# Nanobody substitutions against a Halobacillus sigma-70 region 2 protein

The target was a Halobacillus protein containing an RNA polymerase sigma-70 region 2 domain. Its site was mostly helical, mixing hydrophobic and charged side chains, with some adjoining loop residues.

Target sequence: MNKDKELLDRISMREKDAFDQLTQKYTFYLHRLISRSIHNPREAETLLTEIFKSIWKTPQHYSREKHVSVGITKACLQLIADTVGNSHEGQKRSPIN

Starting nanobody: QVQLQESGGGLVQAGGSLRLSCAASGRTFSIYAMGWFRQAPGKEREFVATITIKFGATYYTDSVKGRFTISRDNAKNTVYLQMNSLKPDDTAVYYCAALVSILADKRRPEGYDYWGQGTQVTVSS

Co-folded model of the target and the binder:
Amino acid sequence: MNKDKELLDRISMREKDAFDQLTQKYTFYLHRLISRSIHNPREAETLLTEIFKSIWKTPQHYSREKHVSVGITKACLQLIADTVGNSHEGQKRSPIN
Amino acid sequence: QVQLQESGGGLVQAGGSLRLSCAASGRTFSIYAMGWFRQAPGKEREFVATITIKFGATYYTDSVKGRFTISRDNAKNTVYLQMNSLKPDDTAVYYCAALVSILADKRRPEGYDYWGQGTQVTVSS
């Protein structure tokens, strides 16, 4: 089991330490990814917070991915899309698929 | 731990309008998106529309685009489906649904964690 999946297992057992480690690992990467599209610092921080809240609430959805980093990236890109485009067509493919 | 209650269904003539409401109660802070599915007799439940609660992004199936509008009132934990230019093909039981995970497919019923009881919409010729 790789380190990220181990952290997610511990998060599922409500271990705050594991959540803090995962947060520290991904914060810089996610901030950089968000900032490509979201230029307002408060909005970027809001998206970052929402990603980590999602991981805390439903770590099992991230454990299903072959690579946890892929799942975290997909969630980030979905949130960016939801923030930038408030009125989406229902059949549009995600940029990452 | 989340309860959903639909209202606003009924009988309407083709070309008419209806507005559906769905009120959420319980642990509503966990909800990422709320939306509507419909099921006609003998058919599978199909996606109609969804809205993300925090950011207000909307998604529609093709057959309702330009006719249906989904909206939200976060203070009331309620979403609405304004249905205009109704057609007999829109006849179905309409179900409200709530989705917790950002990663879940908003267009698939399997992605939704909570469901209402349904409200009948009947569009006559």

Numbering runs sequentially along each chain rather than following an antibody scheme. All structures and outcomes here were computed, with effects on binding judged from modelled interfaces rather than measured.

At the start, the nanobody's CDR2 loop laid Phe55 against target Leu47 and Leu79, while CDR3 set Ile102 and Leu103 around target Ala75. Binder Tyr32, Tyr59 and Lys106 converged on target Asp82. Each design altered the nanobody and was compared with the parent sequence, the best one up to that point.

## Alanine 57 to serine, leucine 103 to aspartate

The prediction was essentially unchanged, and the parent sequence stayed. In CDR2, Ser57 added a hydrogen bond to the backbone of target Asp82 but left target Asn86. In CDR3, Asp103 gave up leucine's packing on target His61 and Tyr62 and sat near the like-charged target Glu65. Gains and losses may have cancelled.

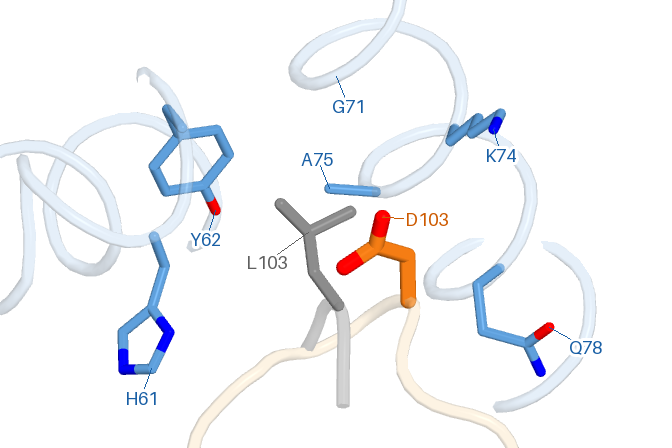
Leucine 103 to aspartate near target His61, Tyr62 and Lys74, with the old side chain gray, the new one orange and target residues blue. Throughout, dashed lines are the polar contacts of just the one model drawn; the discussion ignores those that don't recur across predictions.

## Alanine 57 to lysine, threonine 58 to valine

This pair came out ahead in the prediction and became the parent sequence. Like alanine, Lys57 packed on target Asp82, but it also reached target His88 and hydrogen-bonded to the target Asn86 backbone. Val58 traded threonine's bond to target His88 for packing on target Ser87 and Glu89 and a backbone bond to the former. A long, positive side chain plausibly suited this acidic neighborhood, though neither substitution was tested alone.

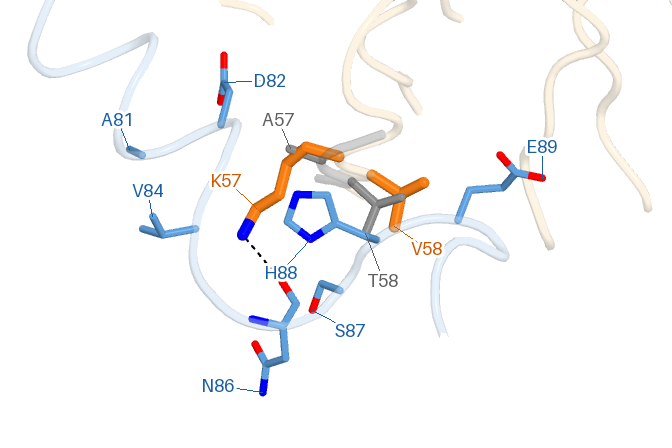
Alanine 57 to lysine and threonine 58 to valine beside target Asp82, Asn86 and Ser87.

## Lysine 54 to leucine, valine 58 to threonine, isoleucine 102 to phenylalanine

The modelled interface deteriorated sharply. Leu54, in CDR2, still touched target Glu50 but could not keep lysine's salt bridge, and Thr58 made no lasting contact. Bulkier Phe102 lost target Gln78, while the shifted nanobody released target His61.

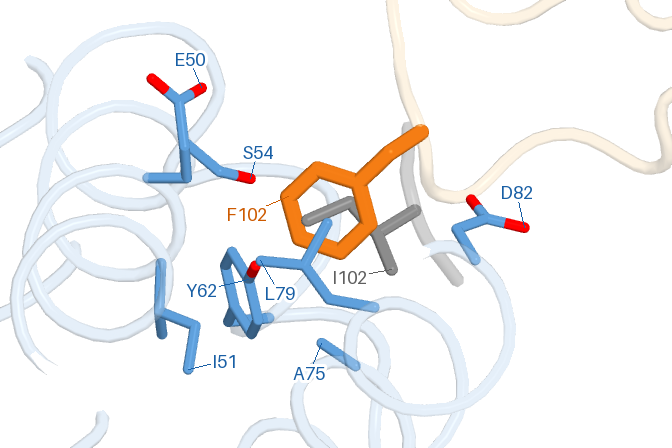
Isoleucine 102 to phenylalanine among target Ser54, Ala75 and Leu79.

## Tyrosine 32 to serine, glycine 56 to serine, tyrosine 59 to proline

This was a much poorer predicted binder, with no reliable placement on the target. Tyr32 in CDR1 and Tyr59 in CDR2 had both hydrogen-bonded to target Asp82, which neither replacement was likely to reach. Serine may also have restricted the backbone at Gly56, previously bonded to target Glu89.

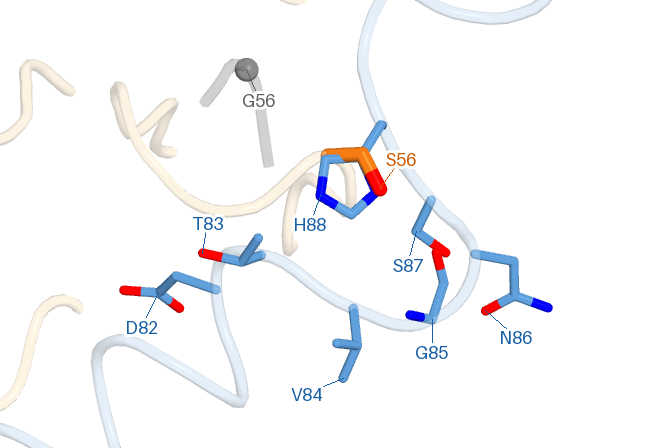
Glycine 56 to serine, overlaid on the earlier pose, near target Asp82 through His88.

## Glycine 56 to leucine, lysine 57 to glycine

The design fell behind in the prediction. Both new residues made backbone bonds to target Asp82, replacing bonds to target Glu89 and Asn86. Lysine's packing disappeared, however, and the shift broke the salt bridge from binder Lys106 to target Asp82.

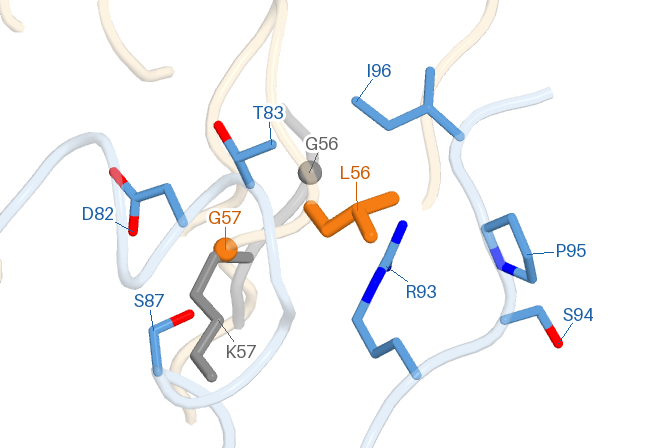
Glycine 56 to leucine and lysine 57 to glycine near target Asp82, Thr83 and Ser87.

## Threonine 52 to lysine, lysine 54 to asparagine

These CDR2 substitutions were predicted to destabilize the complex severely, leaving its arrangement uncertain. Thr52 had packed on target Asp82, where lysine may have been too long despite its complementary charge. Asn54 removed the charge that had paired with target Glu50.

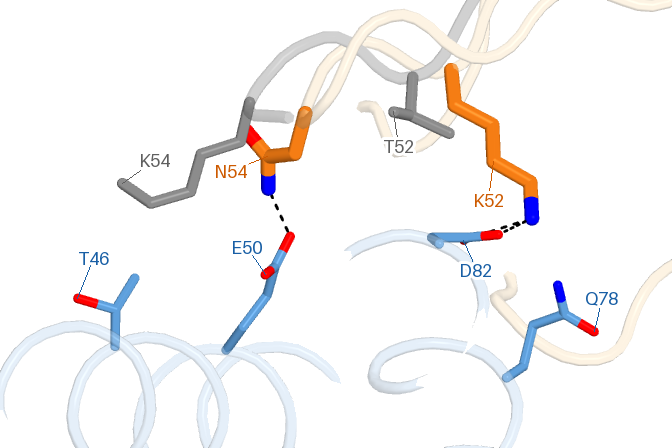
Threonine 52 to lysine and lysine 54 to asparagine with target Glu50 and Asp82.

## Phenylalanine 29 to serine, valine 58 to threonine, arginine 107 to serine

The modelled interface improved, and all three substitutions were carried forward. Ser29 in CDR1 kept a backbone bond to target Lys57 without phenylalanine's packing. The restored Thr58 now packed on and hydrogen-bonded to target Asn86, a polar partner suited to its hydroxyl. Position 107 in CDR3 had no regular contact either way. As the nanobody shifted, its Tyr59 bonded to target Gln78, and its Lys106 moved there from target Asp82. Credit could not be assigned to one substitution.

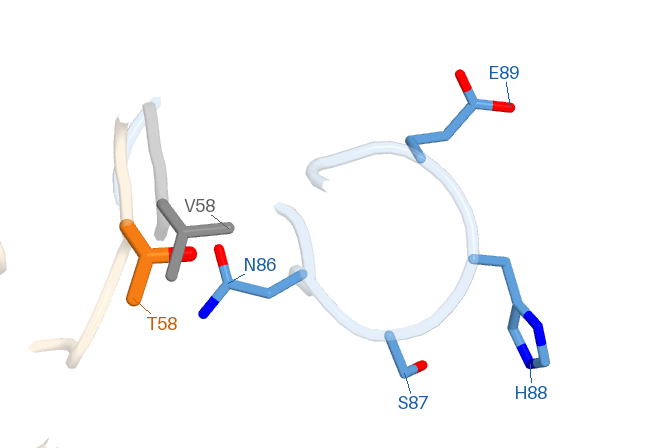
Valine 58 to threonine beside target Asn86 through Glu89.

## Threonine 58 to aspartate, valine 100 to alanine

The result was a far poorer predicted binder. Asp58 only grazed target Asn86, losing threonine's hydrogen bonds, and binder Phe55 slipped off target Asp82 and Thr83. Position 100 in CDR3 made little contact before or after, so the disturbed CDR2 seemed the likelier cause.

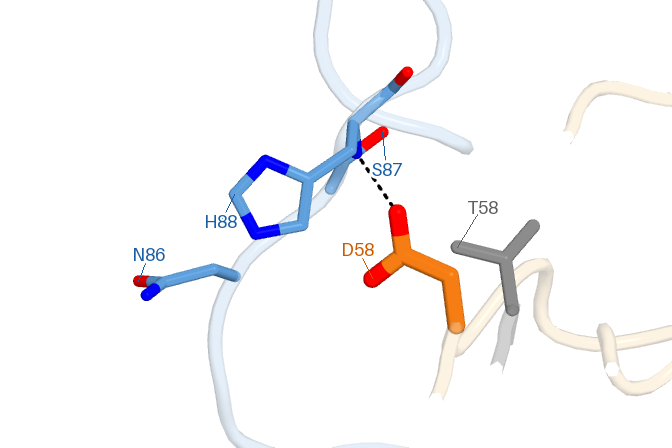
Threonine 58 to aspartate near target Asn86, Ser87 and His88.

## Leucine 103 to arginine, aspartate 105 to asparagine

This design came out far behind in the prediction. Arg103 kept most of leucine's packing and gained a salt bridge with target Glu65, but brought its positive charge close to target Lys74. Repulsion or extra bulk may have outweighed the bridge. Position 105 stayed out of steady contact, while binder Ser29 lost its bond to target Lys57.

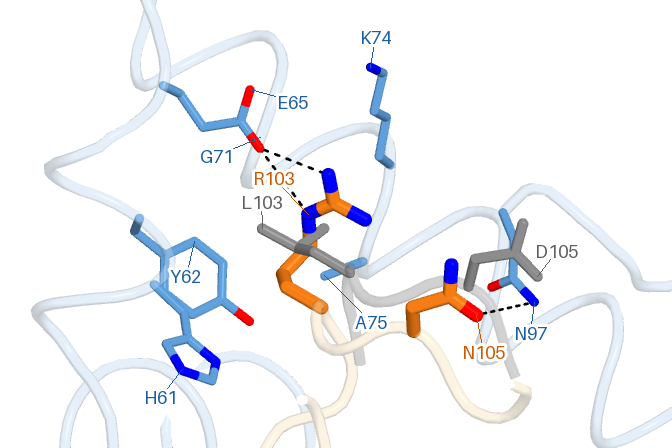
Leucine 103 to arginine and aspartate 105 to asparagine near target Glu65 and Lys74.

## Isoleucine 102 to threonine, leucine 103 to tyrosine

A large deterioration of the modelled interface followed. Tyr103 touched more of the target than leucine had and hydrogen-bonded to target Glu65. Thr102 bonded to target Ser54 but lost isoleucine's packing on target Ala75 and Gln78. The new polar contacts apparently did not make up for a well-fitted hydrophobic side chain.

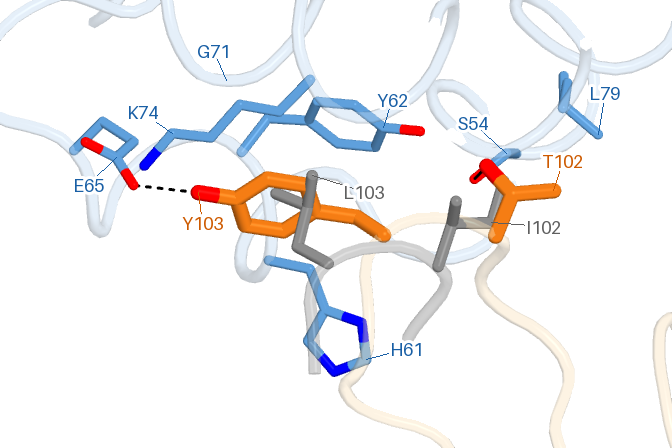
Isoleucine 102 to threonine and leucine 103 to tyrosine with target Ser54, Glu65 and Leu79.

## Lysine 57 to aspartate, lysine 106 to asparagine

Predicted binding was much poorer, and no dependable pose emerged. Binder Lys57 had lain against target Asp82 and bonded to the target Val84 backbone, so aspartate there risked repulsion. Asn106 shortened the side chain that had reached target Gln78.

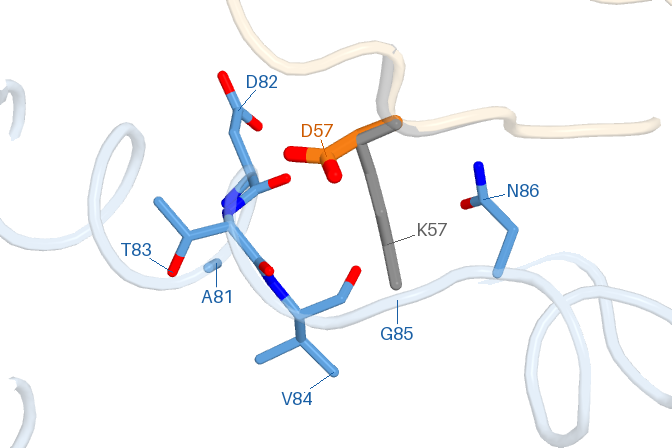
Lysine 57 to aspartate, overlaid on the earlier pose, near target Asp82 and Val84.

## Lysine 57 to leucine, lysine 106 to histidine

The pair was predicted to destabilize the complex greatly, again without a trustworthy pose. Leu57 lacked the amine for bonding to the target backbone, and His106 had less reach toward target Gln78. Since leucine is neutral, losing the lysines may itself have been costly.

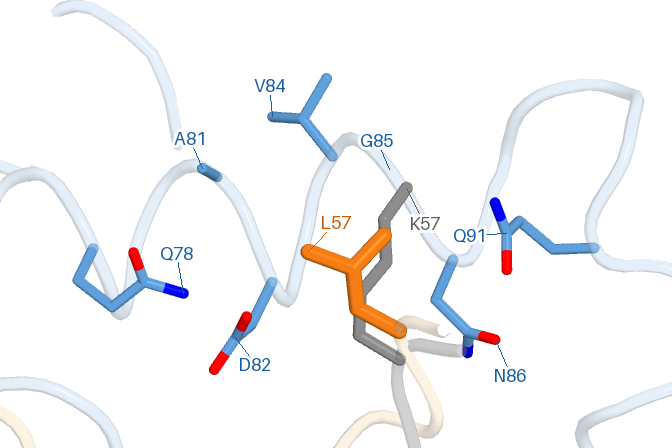
Lysine 57 to leucine near target Asp82, Val84 and Asn86.

## Tyrosine 59 to leucine, isoleucine 102 to phenylalanine

The nanobody came out far behind in the prediction and docked differently. Leu59, lacking a hydroxyl, lost tyrosine's bonds to target Gln78 and Asp82. Phe102 added target Ile51 and Ser54 but again left target Gln78, suggesting that the ring fitted differently from isoleucine.

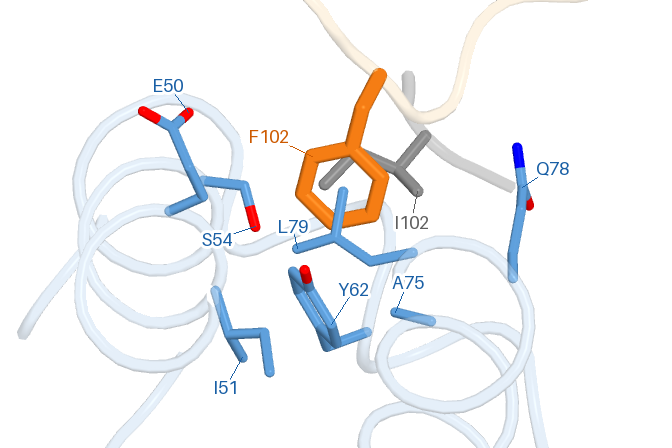
Isoleucine 102 to phenylalanine among target Ile51, Ser54, Ala75 and Leu79.

## Serine 30 to glycine, serine 101 to asparagine

This was a better predicted binder and became the parent sequence. Gly30 in CDR1 brushed target Lys57, where serine had made no steady contact, and Asn101 in CDR3 packed on target His61 as serine had. Binder Tyr32 regained target Leu79 after a shift, but the contacts explained little else.

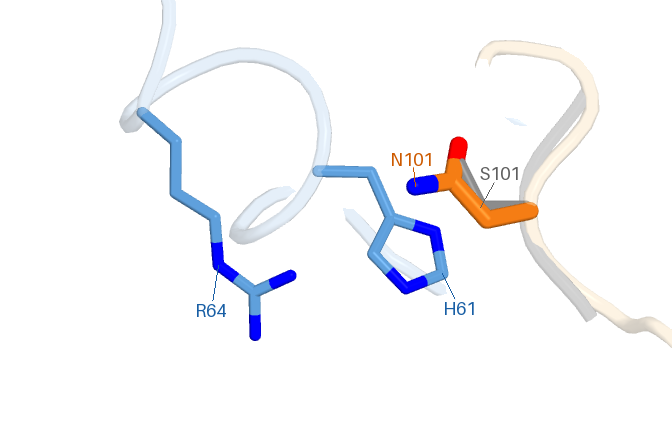
Serine 101 to asparagine beside target His61 and Arg64.

## Glycine 56 to leucine, isoleucine 102 to valine, lysine 106 to serine

The modelled interface deteriorated markedly. Leu56 lost glycine's backbone bond to target Asn86, and neighboring binder Thr58 loosened its hold there. Val102, one carbon shorter than isoleucine, no longer reached target Leu79. Ser106 gave up only a faint contact with target Gln78.

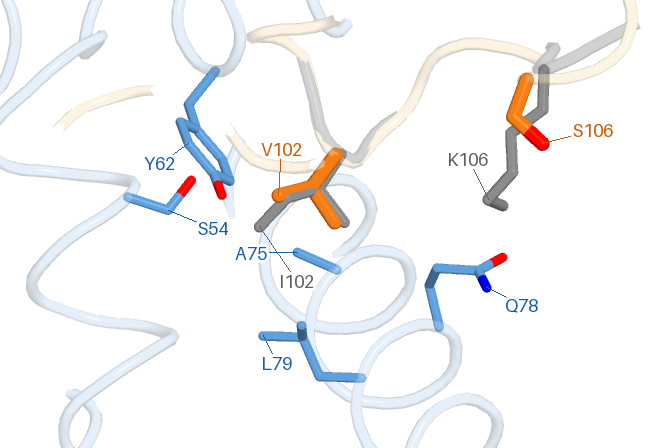
Isoleucine 102 to valine and lysine 106 to serine near target Ala75, Gln78 and Leu79.

## Threonine 58 to serine, asparagine 101 to serine

These substitutions gave a poorer predicted binder. Ser58 retained a hydroxyl yet lost target Asn86, as did binder Gly56, so threonine's branched shape may have helped position the loop. Ser101 still packed on target His61.

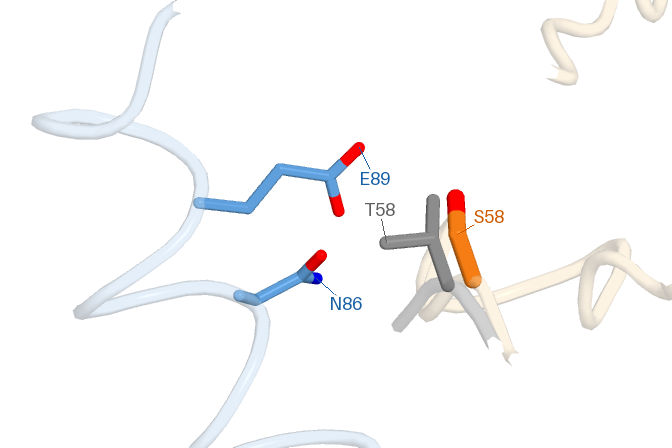
Threonine 58 to serine with target Asn86 and Glu89.

## Glycine 30 to isoleucine, lysine 54 to asparagine, lysine 57 to alanine

The design trailed the parent sequence widely in the prediction. Ile30 lost glycine's light touch on target Lys57. Asn54 reduced the salt bridge with target Glu50 to a hydrogen bond, and Ala57 kept target Asp82 but lost the bond to target Val84. Removing two positive charges from an acidic surface probably contributed.

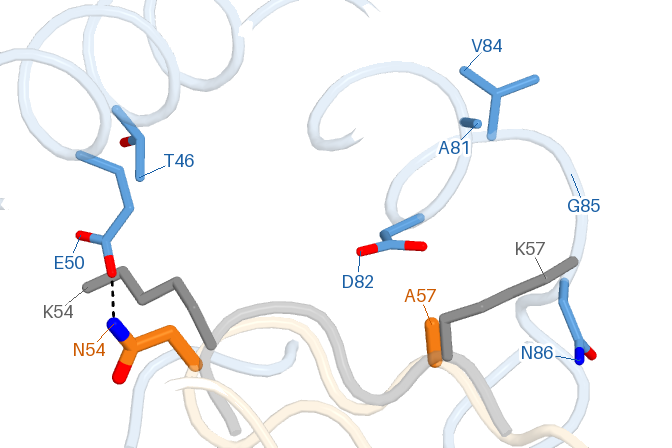
Lysine 54 to asparagine and lysine 57 to alanine near target Glu50, Asp82 and Val84.

## Tyrosine 32 to isoleucine, lysine 57 to tyrosine

The complex was predicted to be far less stable, and its geometry was unresolved. Ile32 could not reproduce tyrosine's hydrogen bond to target Asp82, while Tyr57 put an uncharged ring where lysine had packed on that same residue.

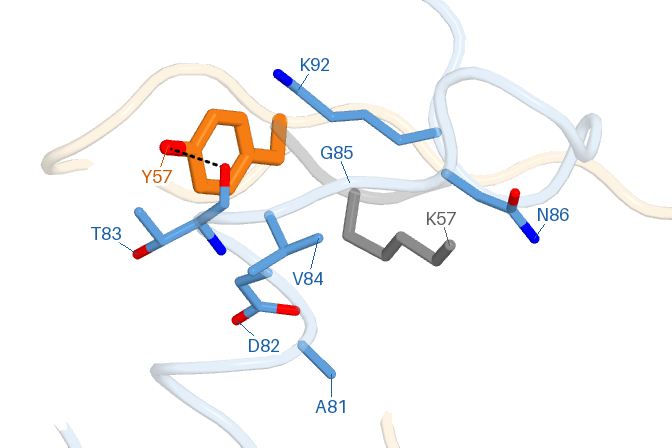
Lysine 57 to tyrosine near target Asp82, Val84 and Asn86.

## Serine 29 to tryptophan, threonine 52 to histidine

This pair came out far behind in the prediction, with no convincing docking. Ser29 had hydrogen-bonded to target Lys57, and Thr52 had packed on target Asp82. Either larger ring may have crowded the interface.

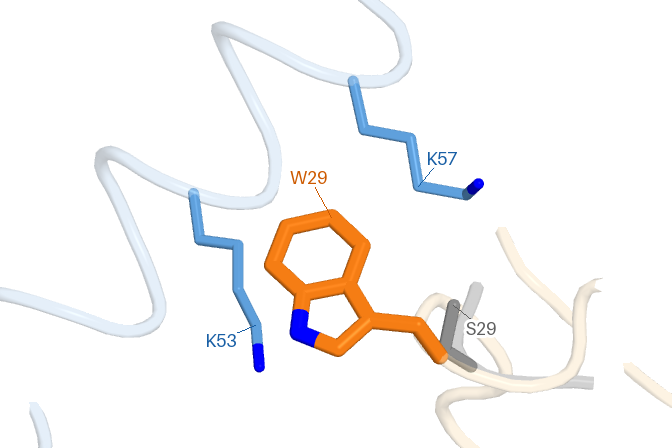
Serine 29 to tryptophan near target Lys53 and Lys57.

## The resulting nanobody

The best design overall was the one that introduced serine 30 to glycine and serine 101 to asparagine. It also carried phenylalanine 29 to serine, alanine 57 to lysine and arginine 107 to serine. It was a far better predicted binder than the start, with a confidently modelled interface.

Final sequence: QVQLQESGGGLVQAGGSLRLSCAASGRTSGIYAMGWFRQAPGKEREFVATITIKFGKTYYTDSVKGRFTISRDNAKNTVYLQMNSLKPDDTAVYYCAALVNILADKSRPEGYDYWGQGTQVTVSS

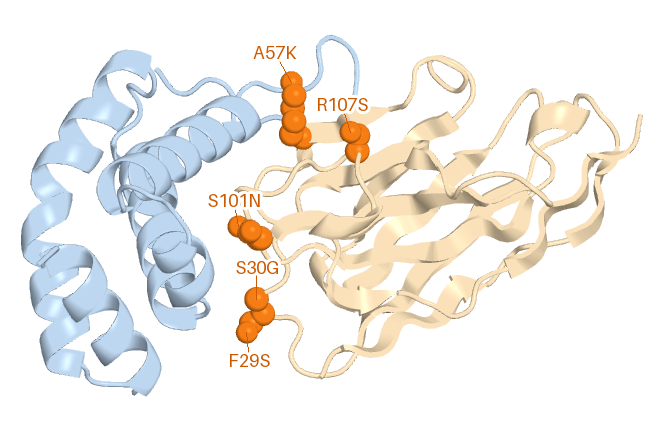
The final complex, with the target pale blue, the nanobody pale orange and side chains differing from the start as orange spheres.

## What the predictions favored against this target

The predictions favored surrounding target Asp82 with hydrogen-bonding tyrosines at binder positions 32 and 59, a compact Thr52 and a long, positive Lys57. Binder Lys54 paired with target Glu50, while binder Gly56 and Thr58 held target Asn86. Hydrophobic packing came from binder Phe55, which was never varied, and Ile102, which lay against target Ala75, Gln78 and Leu79. At the edges, binder Ser29 met target Lys57, and binder Asn101 and Leu103 met target His61 and Lys74, respectively.

Because substitutions came in groups, these preferences remained inferences. The predictions argued against removing the lysines at binder positions 54, 57 and 106 or either tyrosine, enlarging residues 52, 56 or 103, and resizing Ile102. An added hydrogen bond or salt bridge did not guarantee a better modelled interface.